The target is a bacterial transcriptional regulator of the ArsR family. The site is a surface where helices meet a pair of strands and the adjoining loops, and the binder is a nanobody of 125 residues.

Target sequence: MEHKNATHALAALGHATRLSIFRLLVQAGSGGKLAGDIAQSLSLPGATLSFHLKELLAAGLITAEQRGRTICYRAEFEAMSSLVAYLTENCCADEQACERPAGC

Starting nanobody: EVQLLESGGGLVQPGGSLRLSCAASGFDVPTAAMSWVRQAPGKGPEWVSGINSVIDKTYYARSVKGRFTISRDNSKNTLYLQMNSLRAEDTAVYYCARGAFMRGYYDDDYLFDYRGQGTLVTVSS

Co-folded model of the target and the binder:
């Protein structure tokens, strides 16, 4: 994962509504959630939901599939895992250097 | 400001190959999920292929899997679709779009950010 891609993904999640949508989809797992169920769970107007889903889709954090007259949304788990791994990679690499100075 | 310019379409015989290009400006192709979408005459838009922005993952509609390959060139800010083993049913106007993969046919294309006129692919003997 490149720094630029991580920045863009974090910017997409850096909105209260989009974070709530994403966490709801993470909890749903591979089954996903229908647009109507997301709207109801979060008490969102349809147009508001559609705008935020579009932003998450463009960021590569969620996917969509049409099922008849409705759209099923899912979190992209590999993207989520890659983002978390990037944020925590090289954890504590400088820990001994940090321990040398009084107070980091 | 966002502009997408599709090219590379044309007339080809069944079993032939074409490579479509999508030159982008106004955003960085590597940082956005991108898709190819096609529209055959008299039909709604059909999602064809997508590429993720966060991970190195590509997605394909069942109708094109194994025949088409999506890719991008970050240095040229360009998205590509390599189409092999073309069939008559692949005849359509092909669009690139900003947006995630989305299987199926759509009555409404509001989830895709289309900006170009598309490029016509005709597969005929």
């Amino acid at each position: 994962m490149e720094h630029k891609n991580a920045t863009h993904a974090l910017a997409a999640l850096g909105h209260a509504t989009r974070l709530s949508i994403f966490r709801l989809l993470v909890q749903a797992g591979s089954g996903g959630k229908l647009a109507g169920d997301i709207a109801q769970s979060l008490s969102l107007p349809g147009a508001t939901l559609s705008f935020h889903l579009k932003e998450l889709l463009a960021a590569g954090l969620i996917t969509a599939e049409q099922r008849g007259r409705t759209i099923c949304y899912r979190a992209e788990f590999e993207a989520m895992s890659s983002l978390v791994a990037y944020l925590t990679e090289n954890c504590c690499a400088d820990e001994q250097a940090c321990e040398r100075p009084a107070g980091c | 400001e966002v502009q997408l310019l599709e090219s590379g379409g044309g007339l080809v015989q069944p079993g032939g190959s074409l490579r479509l290009s999508c030159a982008a400006s106004g955003f960085d192709v590597p940082t956005a999920a991108m898709s190819w979408v096609r529209q055959a005459p008299g039909k709604g838009p059909e999602w064809v292929s997508g590429i993720n922005s966060v991970i190195d993952k590509t997605y394909y509609a069942r109708s094109v899997k194994g025949r088409f390959t999506i890719s991008r060139d970050n240095s040229k800010n360009t998205l590509y679709l390599q189409m092999n083993s073309l069939r008559a049913e692949d005849t359509a106007v092909y669009y690139c779009a900003r947006g995630a993969f989305m299987r199926g046919y759509y009555d409404d294309d509001y989830l895709f950010d289309y900006r170009g006129q598309g490029t016509l692919v005709t597969v005929s003997s």

Every structure here is computed, and every verdict on binding is inferred from those models without any measurement. Residues are numbered sequentially along each chain, not by an antibody scheme.

In the starting model, the nanobody's first binding loop, CDR1, meets the target's helical K4, N5, H8 and A58. CDR2 reaches target G60, E76, E78 and A79, while CDR3 follows the target strand from T63 to Q66. Each candidate is made from the baseline, the best design so far, and compared with it.

How does D28->Y/I55->K compare with the baseline in predicted affinity?

Prediction: It falls far short. In the baseline, D28 in CDR1 forms a salt bridge with target K4, and I55 in CDR2 rests against target E76, E78 and A79. Lysine might seem suited to those glutamates, but the candidate cannot be placed reliably on the target, so its contacts are unknown and neither mutation can be blamed alone. Both are dropped.

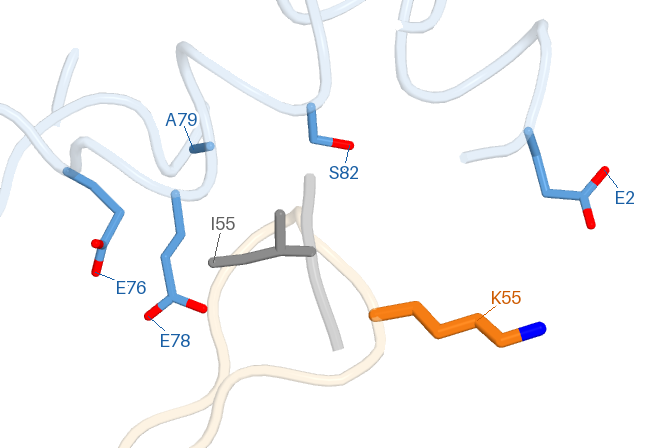
I55->K laid onto the baseline's pose near target E76, E78 and A79, with the old side chain gray, the new one orange and target residues blue. In every panel, a dashed line is a polar contact in that particular model; a bond that most other predictions lack is treated as absent in the text.

Does T31->Y weaken or strengthen modelled binding?

Prediction: Neither; it holds steady. T31 in CDR1 lies against target K4 and H8, with a hydrogen bond from its backbone to H8. Tyrosine contacts K4, N5 and H8 but lacks that bond, and binder D28 loses its salt bridge. The broader packing may offset these losses. The baseline keeps T31.

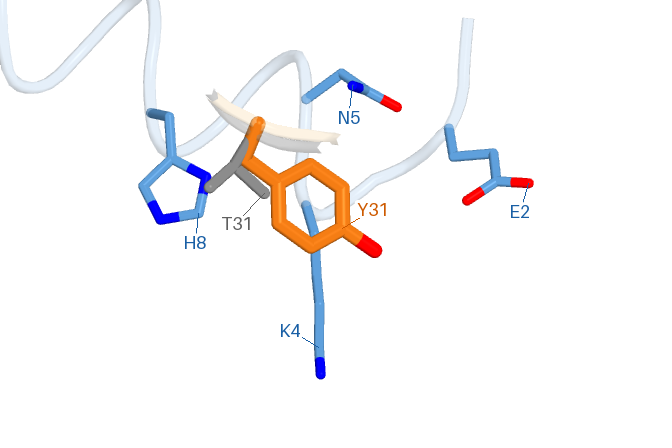
T31->Y beside target K4, N5 and H8.

Does M102->P/L111->Y leave predicted affinity intact?

Prediction: No, it drops sharply. Both positions are in CDR3, where M102 contacts target A64 and L111 sits against target L57 and I71. Proline constrains the backbone and tyrosine needs more room than leucine, so either could disturb the loop, but no trustworthy complex emerges to show how. Neither is kept.

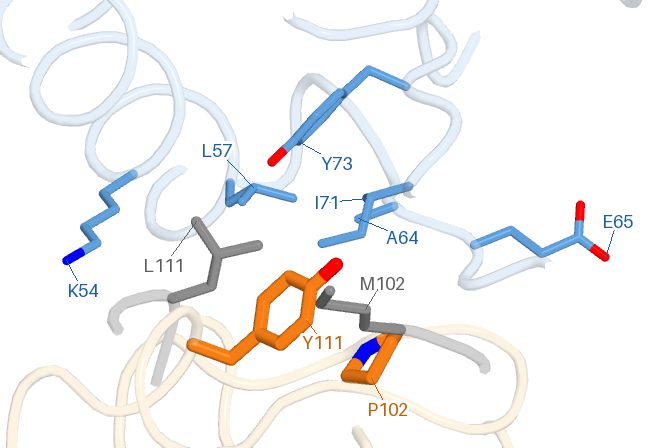
M102->P/L111->Y with target L57, A64, E65 and I71.

Is V54->W expected to bind more tightly or more loosely than the baseline?

Prediction: Much more loosely. V54 in CDR2 nestles against target M1 and A79, and with tryptophan the model finds no convincing placement. The double ring is probably too large for a space that suits valine, which stays.

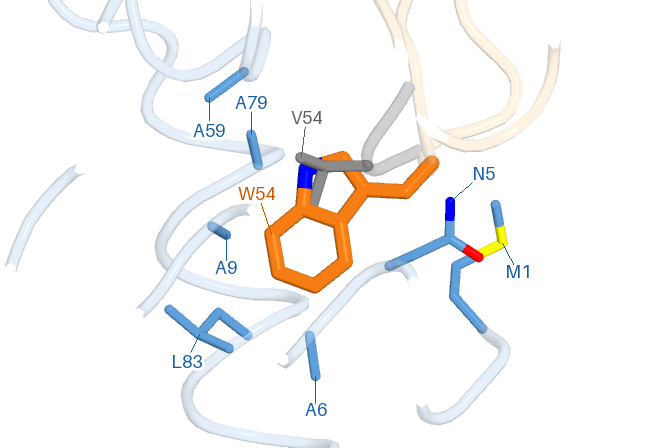
V54->W among target M1, N5, A9, A59 and A79.

Where does T31->R/N52->P stand against the baseline in computed affinity?

Prediction: Far below it. Arginine brings a positive charge to a CDR1 position beside target K4. Proline removes the CDR2 asparagine that touches target G60 and hydrogen-bonds to its backbone. Either could be costly, but the candidate's position on the target is too uncertain to tell. Both are discarded.

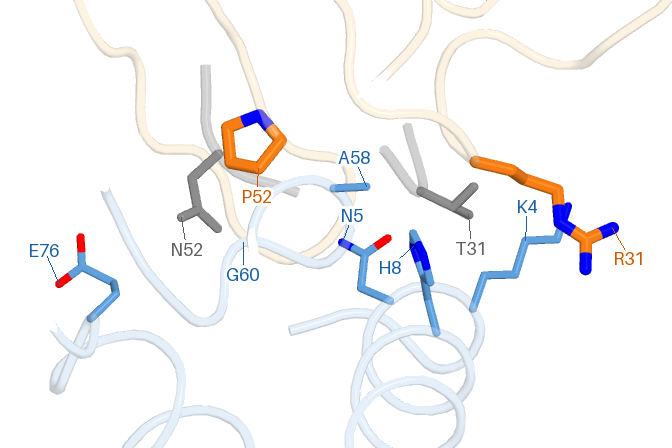
T31->R/N52->P with target K4, H8 and G60.

Is predicted binding weakened or strengthened by V54->Y?

Prediction: Greatly weakened. As with tryptophan, an aromatic ring replaces the CDR2 valine next to target M1 and A79, and no dependable binding arrangement results. This supports the inference that room is limited here. The baseline is unchanged.

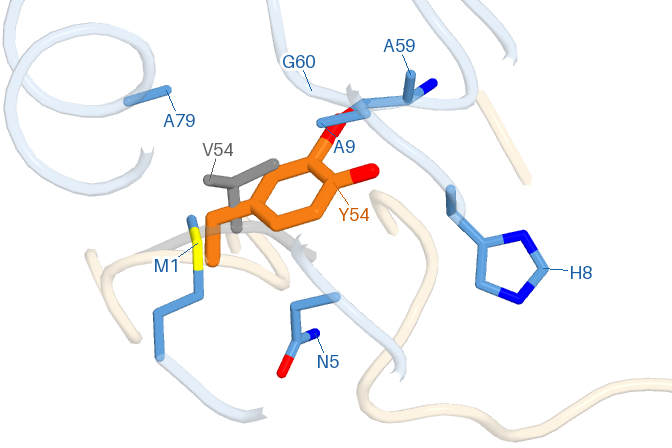
V54->Y among target M1, N5, A59 and A79.

Does A32->G leave modelled affinity where it is?

Prediction: No, it increases. A32 in CDR1 only grazes target A58, and glycine lightly brushes target N5, H8, A58 and A59. The larger changes lie elsewhere: binder T31 gains hydrogen bonds to target N5 and H8, and binder R98 gains a salt bridge with target E55. In exchange, binder A33 loses its packing against target A58, and binder S53 its hydrogen bonds to target N5 and A59. Glycine's small size and flexibility may let the loops settle differently. This candidate becomes the baseline.

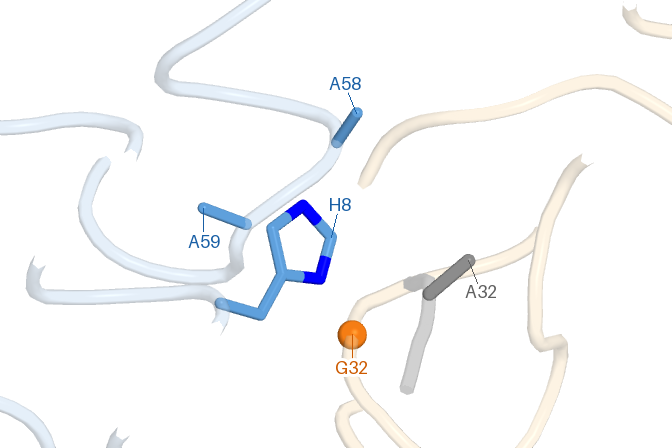
A32->G near target H8, A58 and A59.

Is Y110->E/L111->V predicted to hold the target more tightly or more loosely?

Prediction: More tightly. The contacts at these CDR3 positions do not explain why: the backbone at 110 still hydrogen-bonds to target K54, and valine meets target I71 as leucine does. Nearby, binder D113 loses contact with target K54 and is no longer close to target E55, which may ease repulsion between the two acids. Neither mutation can be credited alone, and both are carried forward.

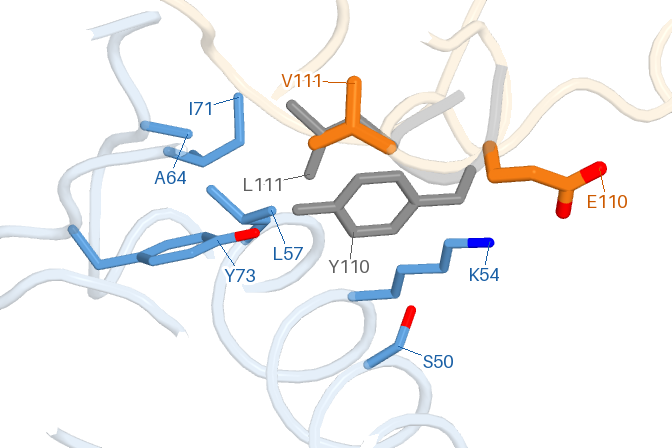
Y110->E/L111->V with target K54, L57 and I71.

How does the expected affinity of V54->K compare with the baseline's?

Prediction: It is far lower. The CDR2 valine leans on target A79, whereas the lysine candidate has no credible docked structure. Lysine is charged and, like both aromatic replacements, longer than valine, suggesting that this spot needs a compact, nonpolar side chain. V54 remains.

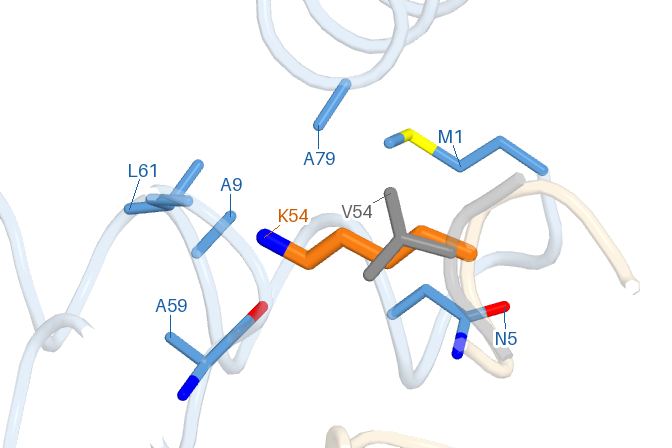
V54->K laid onto the baseline's pose near target M1, A59, L61 and A79.

Does Y106->H weaken or strengthen computed binding?

Prediction: It weakens it. Y106 in CDR3 hydrogen-bonds to the backbone of target A64 and lies across target E65, Q66 and I71. Histidine touches and hydrogen-bonds to Q66 alone, and binder M102 loses its backbone bond with A64. The smaller ring apparently cannot span the same strand surface, so tyrosine is retained.

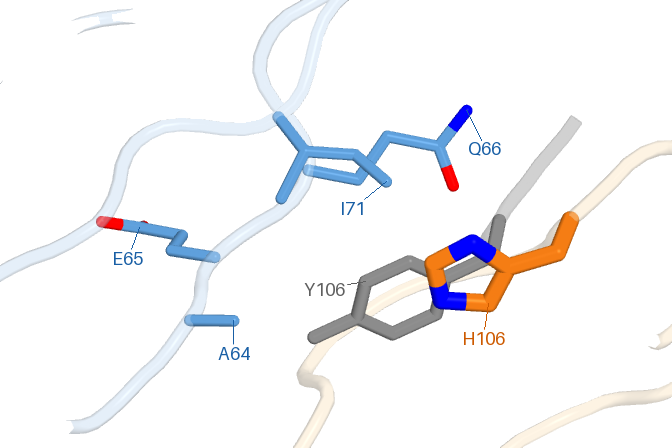
Y106->H beside target A64, E65, Q66 and I71.

Is predicted affinity preserved with Y106->D/V111->Y?

Prediction: No, it falls steeply. Aspartate at 106 makes no lasting contact with the target, giving up tyrosine's hydrogen bond and packing. Tyrosine at 111 still reaches target I71, as valine does. The contacts point toward position 106 as the cause, although the two CDR3 mutations are not tested separately. The baseline stands.

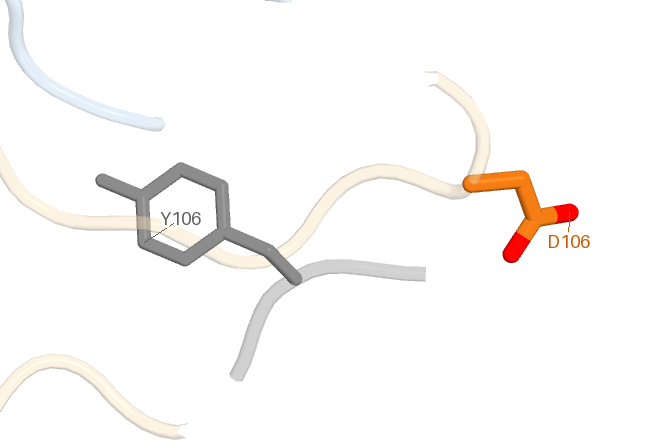
Y106->D, with the earlier binder laid onto the candidate's pose and no target residues drawn.

Does P30->D bind more tightly or more loosely than the baseline in the model?

Prediction: More tightly. P30 in CDR1 offers a backbone hydrogen bond to target N5. Aspartate keeps it and adds a salt bridge with target K4, a pairing of opposite charges that plausibly explains the gain. Elsewhere, binder D107 gains packing against target Q66, while binder T31 loses a hydrogen bond to target H8. The mutation joins the baseline.

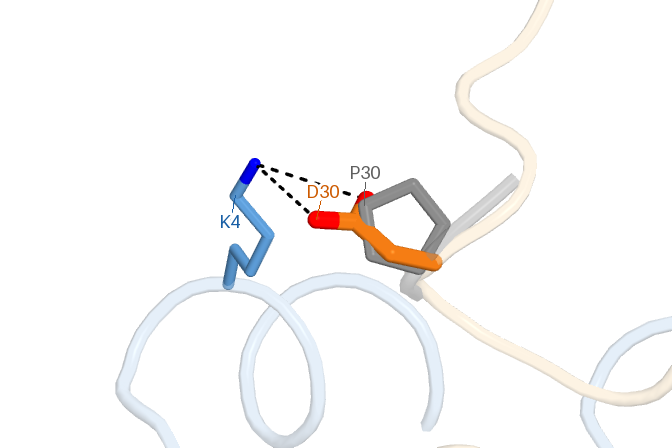
P30->D next to target K4.

How does M102->D measure up to the baseline in predicted affinity?

Prediction: It matches it closely. Both residues at this CDR3 position form a backbone-to-backbone hydrogen bond with target A64 and lie against target E65. Aspartate adds a salt bridge with target R74 but also puts its negative charge near E65, and the two effects may cancel. Methionine stays.

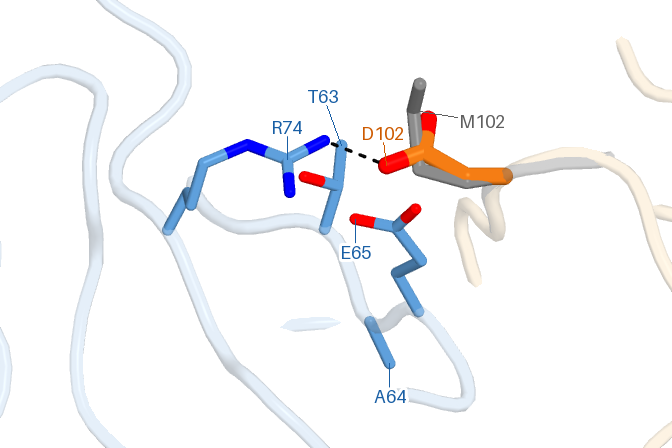
M102->D with target A64, E65 and R74.

Is D28->W/S53->H expected to weaken or strengthen binding?

Prediction: To weaken it greatly. D28 in CDR1 now only skims target K4, and S53 in CDR2 only skims target N5. Tryptophan finds no stable partner, while histidine presses against target A59. Binder V54 gains contact with target M1, but D107 in CDR3 loses its hydrogen bonds and packing with target Q66. The added bulk may shift the whole nanobody, though which mutation is responsible is unresolved. Neither is adopted.

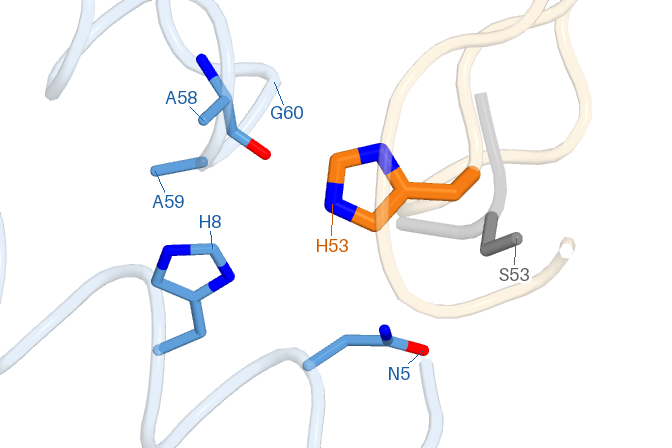
S53->H near target N5, H8, A58, A59 and G60.

Does T31->Y, made on the present baseline, leave computed affinity intact?

Prediction: Yes, it is about the same. Tyrosine preserves this CDR1 position's backbone hydrogen bond to target N5 and its contact with target H8, but not threonine's contact with target K4. The position again seems to accept a ring without profiting from it, and T31 is kept.

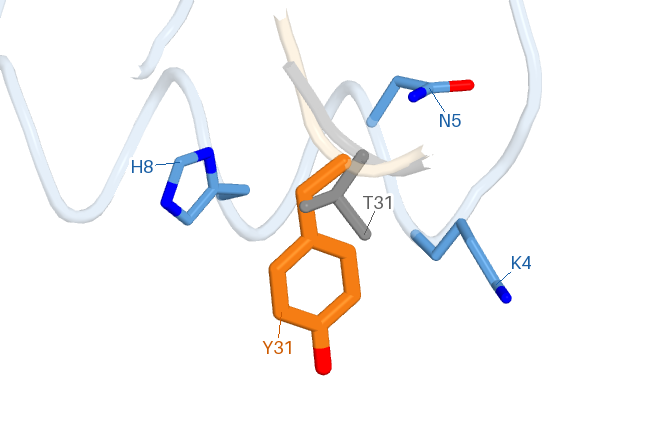
T31->Y alongside target K4, N5 and H8.

Is M102->P on its own predicted to bind more tightly or more loosely?

Prediction: Far more loosely. Methionine pairs its backbone with target A64 and contacts target E65, while proline scarcely reaches A64. Binder A100 also loses its backbone bond to A64, and binder D107 its packing against target Q66. New contacts from binder T31 to target H8 and binder R103 to target E65 do not appear to compensate. Proline has no backbone NH to donate, and since aspartate is tolerated here, the backbone probably matters more than the side chain. The mutation is set aside.

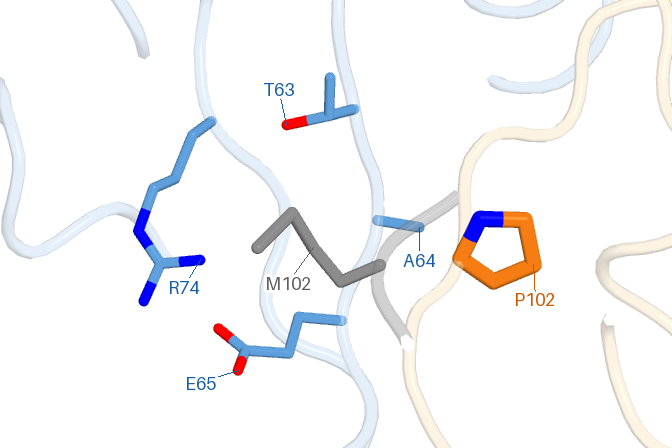
M102->P with target T63, A64, E65 and R74.

The best design overall carries P30->D/A32->G/Y110->E/L111->V. It is predicted to bind far better than the starting nanobody, and its interface is modelled with confidence.

Final sequence: EVQLLESGGGLVQPGGSLRLSCAASGFDVDTGAMSWVRQAPGKGPEWVSGINSVIDKTYYARSVKGRFTISRDNSKNTLYLQMNSLRAEDTAVYYCARGAFMRGYYDDDEVFDYRGQGTLVTVSS

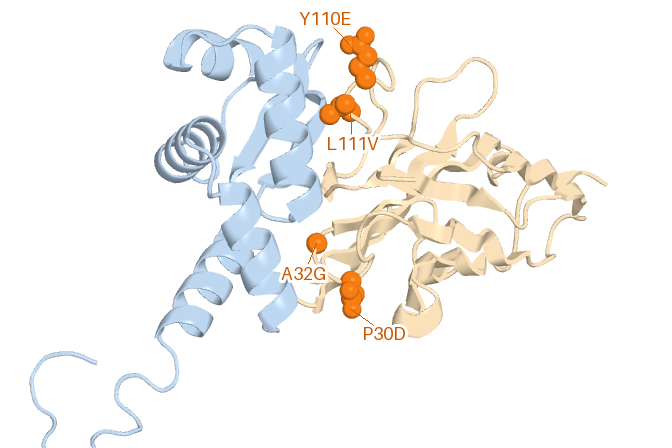
The whole final complex, with the target pale blue, the binder pale orange and the side chains that differ from the start as orange spheres.

Along the target's strands, the predictions favor a CDR3 whose backbone at A100 and M102 can hydrogen-bond with target A64. They favor tyrosine at binder position 106, able to reach the same A64 while covering target E65, Q66 and I71. Binder D107 engages target Q66, and binder F101 supplies a nonpolar ring against target L57 and A64. Binder E110 and V111, favored as a pair, meet target K54 and I71.

At the helices, the predictions favor an acid at binder position 30 facing target K4, glycine at 32, and compact valine at 54 against target A79, while position 31 accepts threonine or tyrosine. The final model also pairs binder R98 and K57 with target E55 and E78, rests binder I55 against target E76, E78 and A79, and bonds binder N52 to the backbone of target G60.

The predictions argue against long or bulky side chains at binder position 54, proline at 102 and histidine at 106. Aromatics at 28, arginine at 31, proline at 52, histidine at 53, lysine at 55, aspartate at 106 and tyrosine at 111 also call for caution, though each fares poorly as part of a pair and is never tested alone.